Designing a nanobody against a DUF721 protein

The target is a DUF721 domain-containing protein from Cytophagales, and the sequence used here may be just one domain of it. Its binding site is mostly helical, mixing methionine, leucine and isoleucine side chains with charged and polar ones.

Target sequence: MAGYNKKGSKRNAGISTLKDSIQEMFKEFKLDAKYKETELIKSWPELMGPMIAKRTTKVFIKDKKMFVKLNSAPLKRELSMSRSKILALFHQKFGEILIEDIVFL

Starting binder, a nanobody (VHH) of 120 residues: EVQLVESGGGLVQAGGSLRLSCAASGFTGLIISTTWYRQAPGKEREWVAAIILPSYRDYADSVKGRFTISRDNSKNTVYLQMNSLKPEDTAVYYCNVYRISGSGTAGDYWGQGTQVTVSS

Here is the predicted structure of the unmutated complex.
Amino acid sequence: MAGYNKKGSKRNAGISTLKDSIQEMFKEFKLDAKYKETELIKSWPELMGPMIAKRTTKVFIKDKKMFVKLNSAPLKRELSMSRSKILALFHQKFGEILIEDIVFL
Amino acid sequence: EVQLVESGGGLVQAGGSLRLSCAASGFTGLIISTTWYRQAPGKEREWVAAIILPSYRDYADSVKGRFTISRDNSKNTVYLQMNSLKPEDTAVYYCNVYRISGSGTAGDYWGQGTQVTVSS
């Protein structure tokens, strides 16, 4: 990566300026994706409330799926039956489809 | 416009039973859970029992085996059957509903409470 960088501003013409602009875009895509992942994970307890949150041990995102680990097998079975309703809450909250499925572990 | 009305509290001897009711009206959107809480004088409010969509039921350790939460959808009412009551169960009991509105906003709603007093 050659050349100088000025964040968020137009660069002078040239190959080094184009490379810098492309790298800035990739960095912003990476930060945006990480931000969206963090917001998705935070929204689980916010949408599902304290009674479900206290039974949730881990939440993570992989391959556009939200994985939710619960410390209660009966709760896991019950929430699996409402999976589509729960997924719709995430689609509504974010105004776009950021996850395609929820998997209860 | 959302209303929760608790009833069924009262004075009962230790070992006795009471059934609390939480009648809900004016709710739109998705109800995630209905939870009974209680608060004794000088103590923090604590959860007691919850029914979570679609029908999972959870209990605090202190009431397991003695209390049963249930729901009557035809009356939009959640019940707490309290058996083998102890003086330690004396508290104001509150109904709480956790709901996601049609706009996607989460909120919890509280009733005004019903007093349960267990005499020894």

Residues are numbered sequentially along each chain, not by an antibody scheme. Every structure and effect described here comes from computational prediction, and none has been measured.

In the starting model, binder Thr35, Trp47, Ala50 and Ile52 gather around target Met51. In CDR1, Leu30 rests against target Leu89 and Ile32 against target Met48. In CDR2, Pro54, Ser55 and Tyr56 meet the region around target Glu78, while Asp58 forms salt bridges with target Lys54 and Arg55. CDR3 places Tyr98 near target Gly49, Ile100 against target Leu47 and Leu89, and Gly102 beside target Gln92. This nanobody is the first working design, meaning the best so far, from which each mutant is made and against which it is judged.

1. Should L30F and S55A be made together, predicted recognition of the target stays about the same. Binder Phe30 keeps the contact with target Leu89 and also reaches Lys85, while Ala55 gives up the serine's hydrogen bonds to target Glu78. Elsewhere, binder Ile52 gains target Leu75, and binder Trp47 and Asp58 lose target Lys54. The gains and losses may cancel, or each may matter little. Neither mutation is kept.

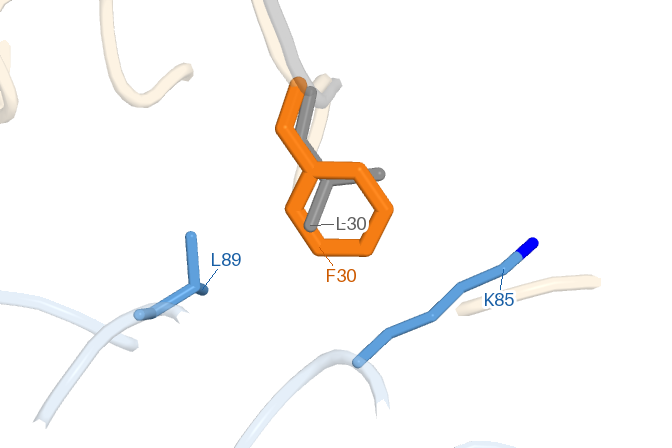
Close-up of L30F, with the old side chain in gray, the new one in orange, and target Lys85 and Leu89 in blue. Throughout, dashed lines are the polar contacts of just the one model drawn; only those that persist from model to model count as bonds in the text.

2. Versus the working design, Y56L is predicted to bind far worse. In CDR2, Tyr56 hydrogen-bonds to target Ser72 and lies against Pro74, Leu75 and Glu78. Leucine retains only Pro74 and Leu75, and the salt bridge from binder Asp58 to target Lys54 also goes. New contacts from binder Ile32, Ser33 and Leu53 do not compensate. A likely reason is that a short, branched side chain cannot cover this surface as a flat ring does. Tyr56 stays.

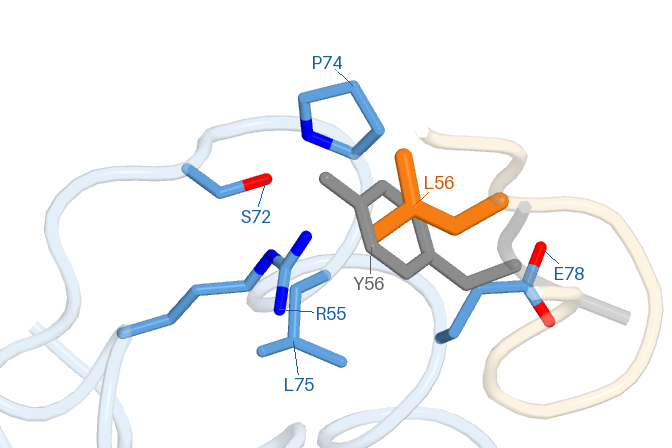
Y56L is shown with target Arg55, Ser72, Pro74, Leu75 and Glu78.

3. G104L leaves the binder's modelled hold on the target looser. Gly104 in CDR3 only grazes target Leu47 and Gln92, whereas leucine presses against Gln92 and Lys93. Added contact need not help: here a greasy group meets polar side chains, and the loop may also depend on the backbone freedom of glycine. The mutation is dropped.

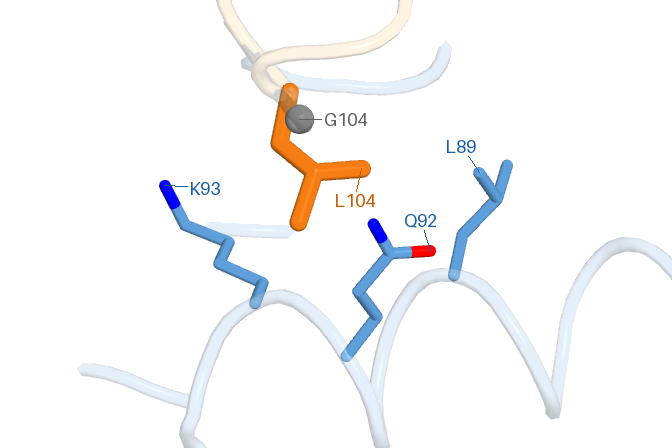
G104L is shown with target Leu89, Gln92 and Lys93.

4. With L30I, recognition of the target is expected to continue essentially unaltered. This CDR1 side chain trades its contact with target Leu89 for one with Lys85, a helical turn away. The hydrocarbon stem of lysine can also support nonpolar packing, which may make the exchange an even one. The working design keeps Leu30.

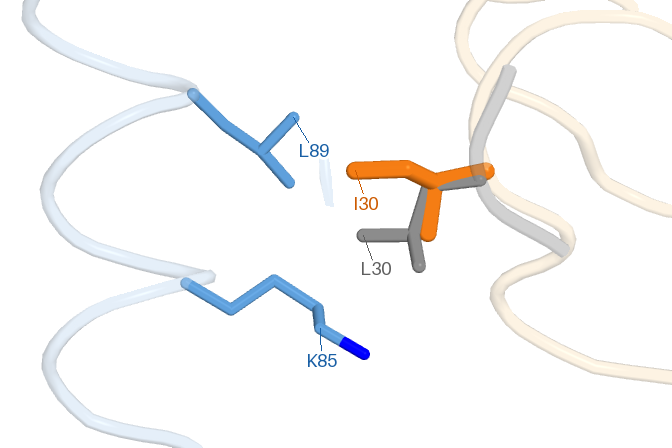
L30I is shown with target Lys85 and Leu89.

5. Compared with the working design, the mutant carrying S101T and G102P is predicted to bind about equally well. In CDR3, Ser101 only brushes target Gln92, and threonine makes no consistent contact. Pro102 preserves the backbone hydrogen bond that glycine makes to Gln92. The loop appears to accept a stiffer residue here without profiting, and neither mutation is carried forward.

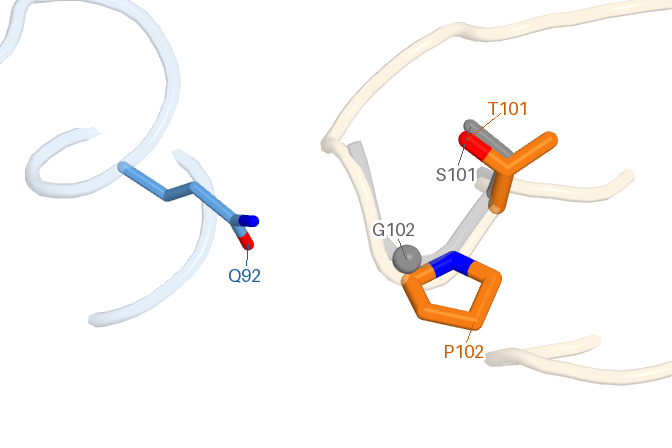
S101T and G102P are shown with target Gln92.

6. Together, L30I and G102Y loosen the binder's computed grip. Binder Ile30 again shifts from target Leu89 to Lys85, and Tyr102 keeps the backbone hydrogen bond to target Gln92 without adding any packing. Since L30I alone is neutral, suspicion falls on the tyrosine or on the combination, but the contacts do not explain the loss. Both are discarded.

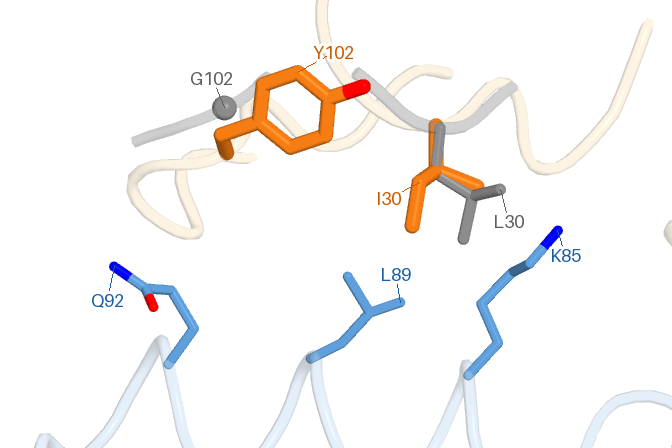
L30I and G102Y are shown with target Lys85, Leu89 and Gln92.

7. Should Y98H be made, predicted recognition of the target improves. Tyr98 in CDR3 hydrogen-bonds to the backbone of target Glu46 and lies across Met48, Gly49 and Pro50. Histidine gives up Pro50 but keeps the rest, and adds hydrogen bonds to the backbone of Leu47 and Gly49. Its smaller ring, with nitrogens that can donate or accept hydrogen bonds, seems better matched to this stretch of main chain. Y98H enters the working design.

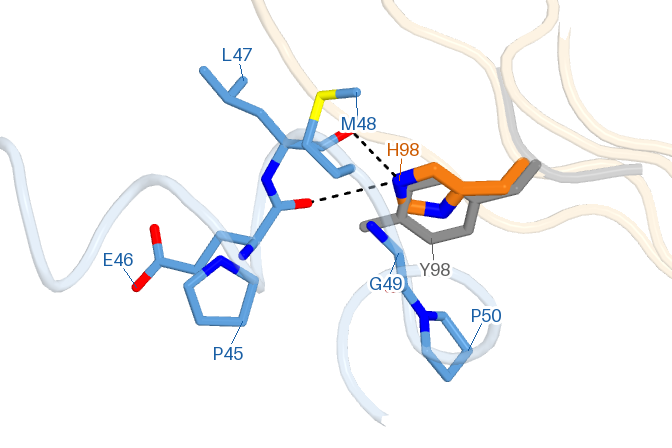
Y98H is shown with the target stretch from Pro45 to Pro50.

8. Against the updated working design, L53S is expected to bind about as well. Leu53 in CDR2 sits at the edge of contact with target Glu78, Leu79 and Ser82, and serine merely skims Glu78. The leucine apparently contributes little, so little is lost by shortening it. The mutation is not kept.

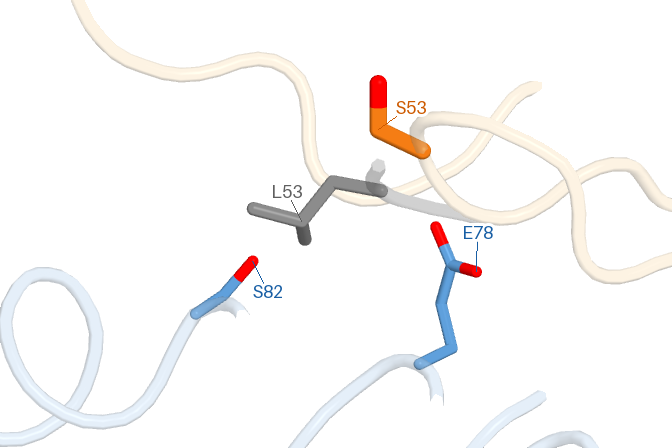
L53S is shown with target Glu78 and Ser82.

9. S55K with Y56E leaves the predicted hold weaker. Binder Lys55 loses the hydrogen bonds to target Glu78 and finds no stable partner. Glu56 still bonds to target Ser72 and forms a salt bridge with Arg55, but abandons Pro74, Leu75 and Glu78. Contacts shift elsewhere too, with binder Leu30 leaving target Leu89 and binder Ile52 moving from target Ile52 to Arg55. Losing the ring is a plausible cause, given Y56L, although this mutant cannot separate the two mutations. Neither is retained.

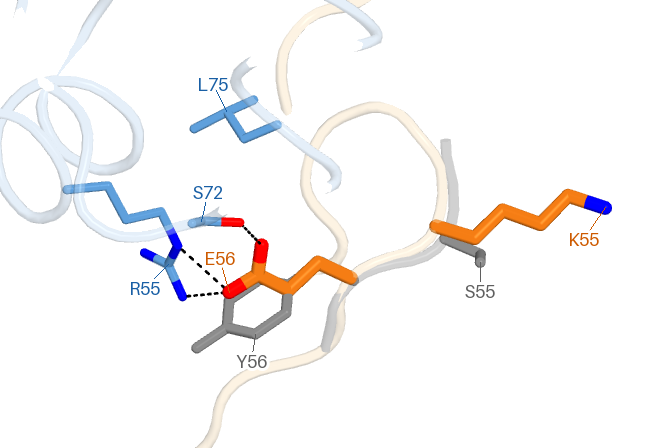
S55K and Y56E are shown with target Arg55, Ser72 and Leu75, with the old binder superimposed on the new pose.

10. If T35A is made, modelled recognition deteriorates. Both threonine and alanine at this CDR1 position touch target Met51, so the contact partners alone do not account for the result. Alanine lacks threonine's methyl and hydroxyl branches and may fit less snugly against the methionine. Thr35 remains.

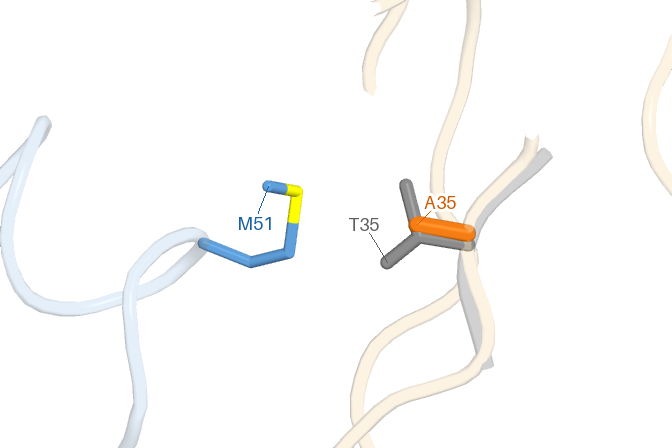
T35A is shown with target Met51.

11. Versus the working design, S101T on its own is predicted to bind much the same. Either side chain makes only glancing contact with target Gln92. The neighbouring binder Gly102 loses its backbone hydrogen bond to Gln92 at no evident cost, which suggests that this bond carries little weight. Ser101 is kept.

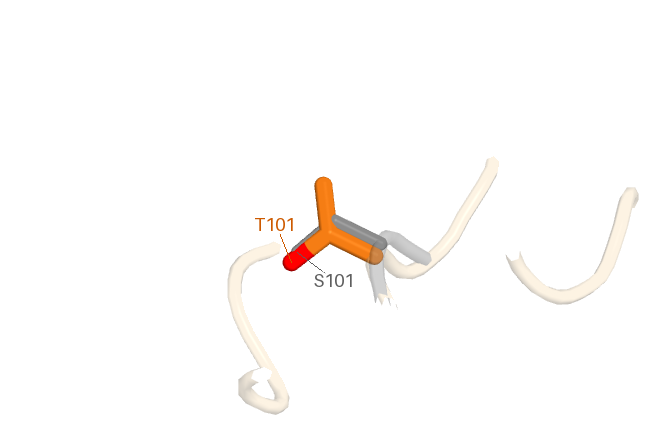
S101T is shown with no target residue near enough to be drawn.

12. S101H leaves the computed hold about as it was. Histidine, though larger than serine, still only grazes target Gln92. Taken with the threonine result, this suggests that binder position 101 lies on the fringe of the interface. The working design is unchanged.

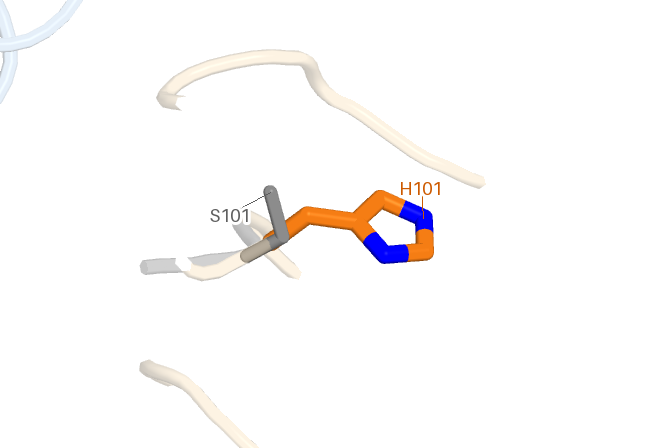
S101H is shown alone, as no target residue lies close enough to appear.

13. Should L53F be made, recognition of the target is predicted to improve. Where binder Leu53 only skirts target Glu78, Leu79 and Ser82, phenylalanine settles against Ser82 and Ile86. The longer, rigid side chain probably reaches a partly hydrophobic patch that both leucine and serine miss. A position that is indifferent to a smaller residue can thus still reward a larger one. L53F joins Y98H in the working design.

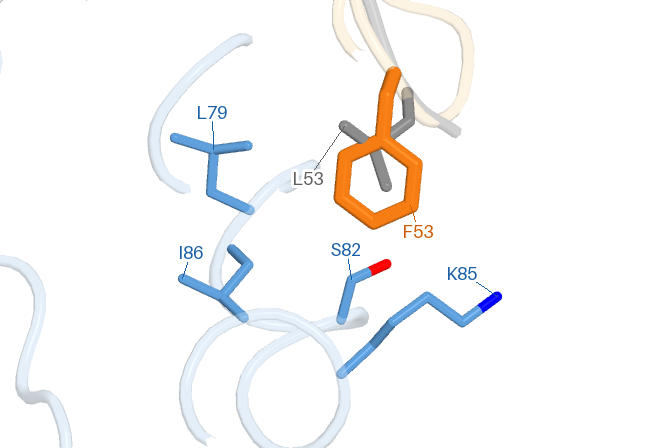
L53F is shown with target Leu79, Ser82, Lys85 and Ile86.

14. Relative to this working design, I100R is expected to bind far worse. Ile100 in CDR3 nestles against target Leu47 and Leu89. Arginine still touches both and adds packing and a hydrogen bond with Gln92, while binder Leu30 loses a contact it has with target Lys85 at this stage. Bringing a long, charged side chain onto a leucine patch probably costs more in lost hydration and fit than the new bond repays. The mutation is rejected.

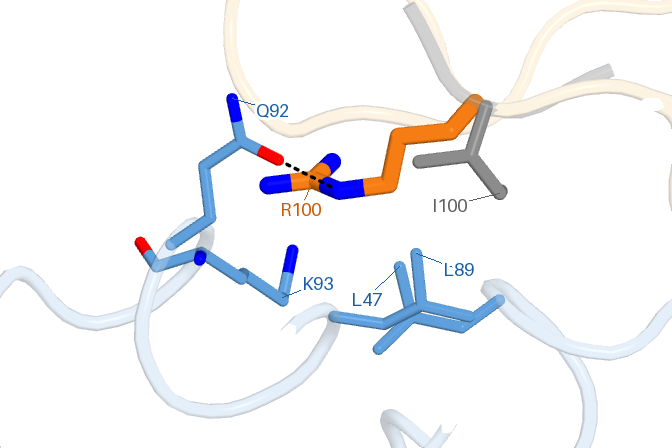
I100R is shown with target Leu47, Leu89, Gln92 and Lys93.

15. Y56F and I100V together leave the modelled hold tighter. Binder Phe56 loses the hydrogen bond to target Ser72 but still covers Pro74, Leu75 and Glu78, suggesting that the ring matters more than the hydroxyl. Val100 keeps target Leu47 and Leu89 with a smaller nonpolar side chain, and binder Leu30 loses target Lys85. No new contact explains the gain, and neither mutation can be credited alone. Both pass into the working design.

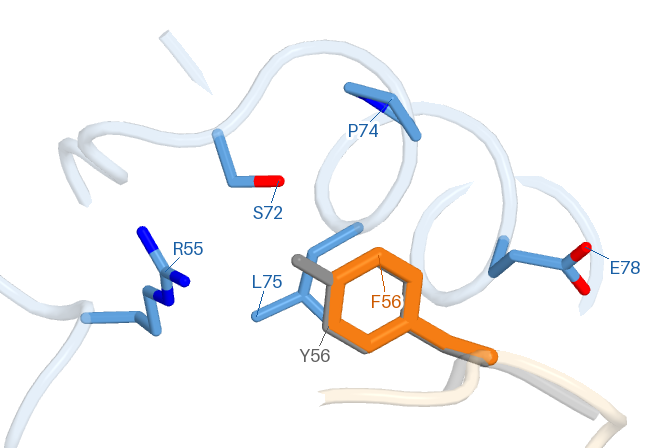
Y56F is shown with target Arg55, Ser72, Pro74, Leu75 and Glu78.

16. When G102S and S103G are made, predicted recognition is little changed. Binder position 102 now only brushes target Gln92, as glycine or serine, and position 103 stays in similarly faint contact with Gln92 and Lys93. Swapping these small CDR3 residues seems to offer the target nothing new, and the swap is not kept.

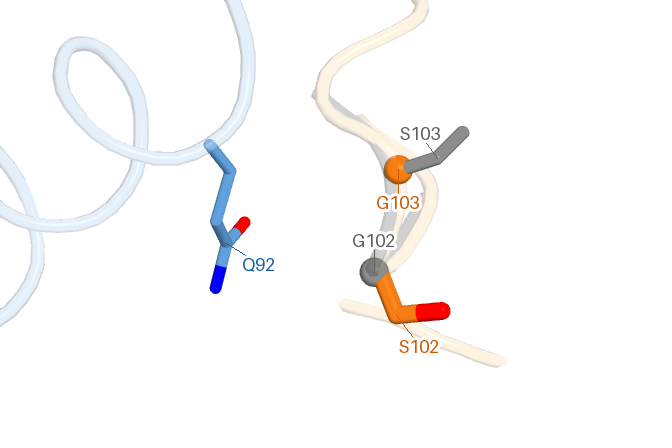
G102S and S103G are shown with target Gln92.

17. Versus the working design, T35Y is computed to bind worse. Tyrosine keeps the threonine's contact with target Met51, adds Pro50 and hydrogen-bonds to the Met51 backbone. However, binder Trp47 loses its packing against target Lys54, and Asp58 loses its salt bridge to the same residue. The bulky ring may push the neighbouring interface out of place. With alanine also unfavorable, the position seems to suit an intermediate size, and Thr35 stays.

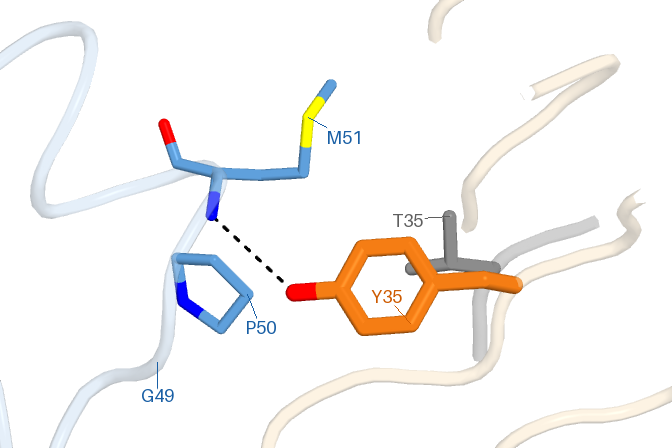
T35Y is shown with target Gly49, Pro50 and Met51.

18. I52D leaves the predicted hold far looser. In CDR2, binder Ile52 lies against target Met51 and the target's own Ile52. The mutant cannot be placed reliably on the target, so its contacts are unknown. A reasonable inference is that a carboxylate, which is costly to strip of water, cannot stand in for isoleucine on this hydrophobic surface. Isoleucine is retained.

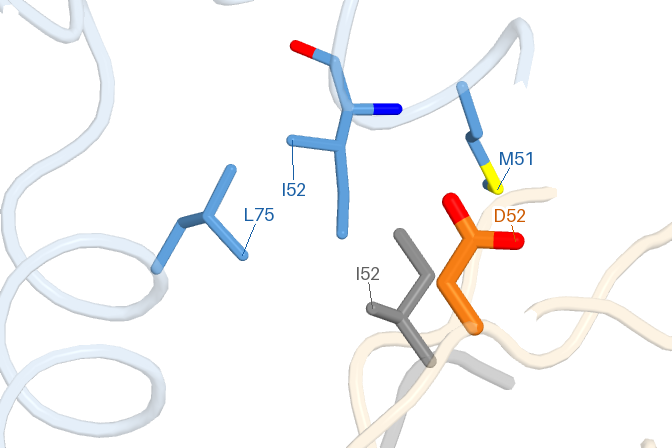
I52D is shown with target Met51, Ile52 and Leu75.

19. Should G104L be made in the current working design, predicted recognition deteriorates again. Binder Gly104 lightly touches target Leu47, Leu89, Gln92 and Lys93, whereas leucine leans on Leu89 and Lys93. Meanwhile binder Leu30 moves from target Leu89 to Lys85, hinting at competition for space. The loss in both backgrounds suggests that this part of CDR3 needs the small size or flexibility of glycine. The mutation is dropped.

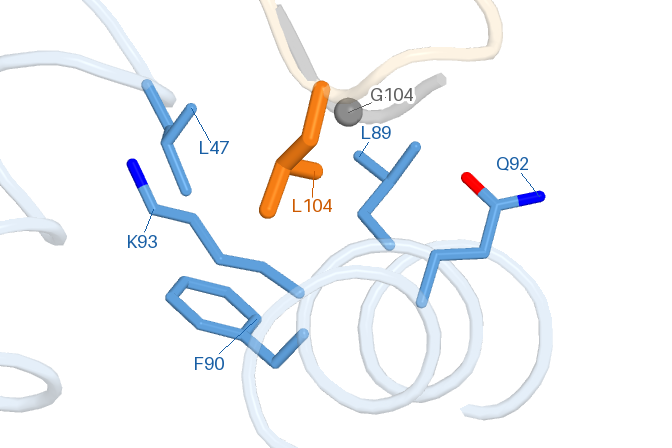
G104L is shown with target Leu47, Leu89, Phe90, Gln92 and Lys93.

The best design overall is mutant 15, which carries L53F, Y56F, Y98H and I100V. It is predicted to bind far better than the starting nanobody, and its interface is modelled with confidence.

Final sequence: EVQLVESGGGLVQAGGSLRLSCAASGFTGLIISTTWYRQAPGKEREWVAAIIFPSFRDYADSVKGRFTISRDNSKNTVYLQMNSLKPEDTAVYYCNVHRVSGSGTAGDYWGQGTQVTVSS

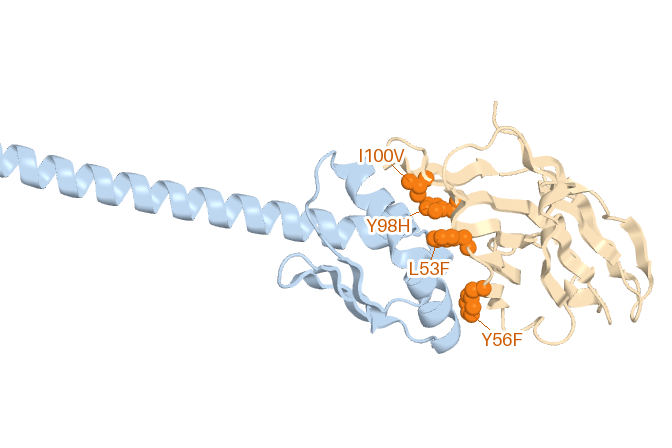
The whole final complex is shown with the target in pale blue, the binder in pale orange, and side chains that differ from the start as orange spheres.

For this target, the predictions favor closely fitted, uncharged side chains on the hydrophobic patches. Around target Met51, that means a nonpolar residue such as isoleucine at binder position 52 and a modestly sized threonine at 35. They favor an aromatic ring at binder position 56, over target Pro74, Leu75 and Glu78, and another at 53 to reach Ser82 and Ile86. In CDR3, they favor histidine at 98 for hydrogen bonding to the target backbone, and a branched hydrophobic residue at 100 against target Leu47 and Leu89. Binder Ile32, Trp47, Ala50, Pro54 and Asp58 also line the interface, but their preferences are untested.

Binder positions 30 and 101 to 103 accept several substitutions without predicted benefit, though the mutant with tyrosine at 102 fares worse. The predictions argue against charge at 52 or 100, loss of the ring at 56, a smaller or much larger residue at 35, and leucine in place of Gly104. Throughout, they favor a side chain whose size and chemistry match the local surface over one that simply touches more of it.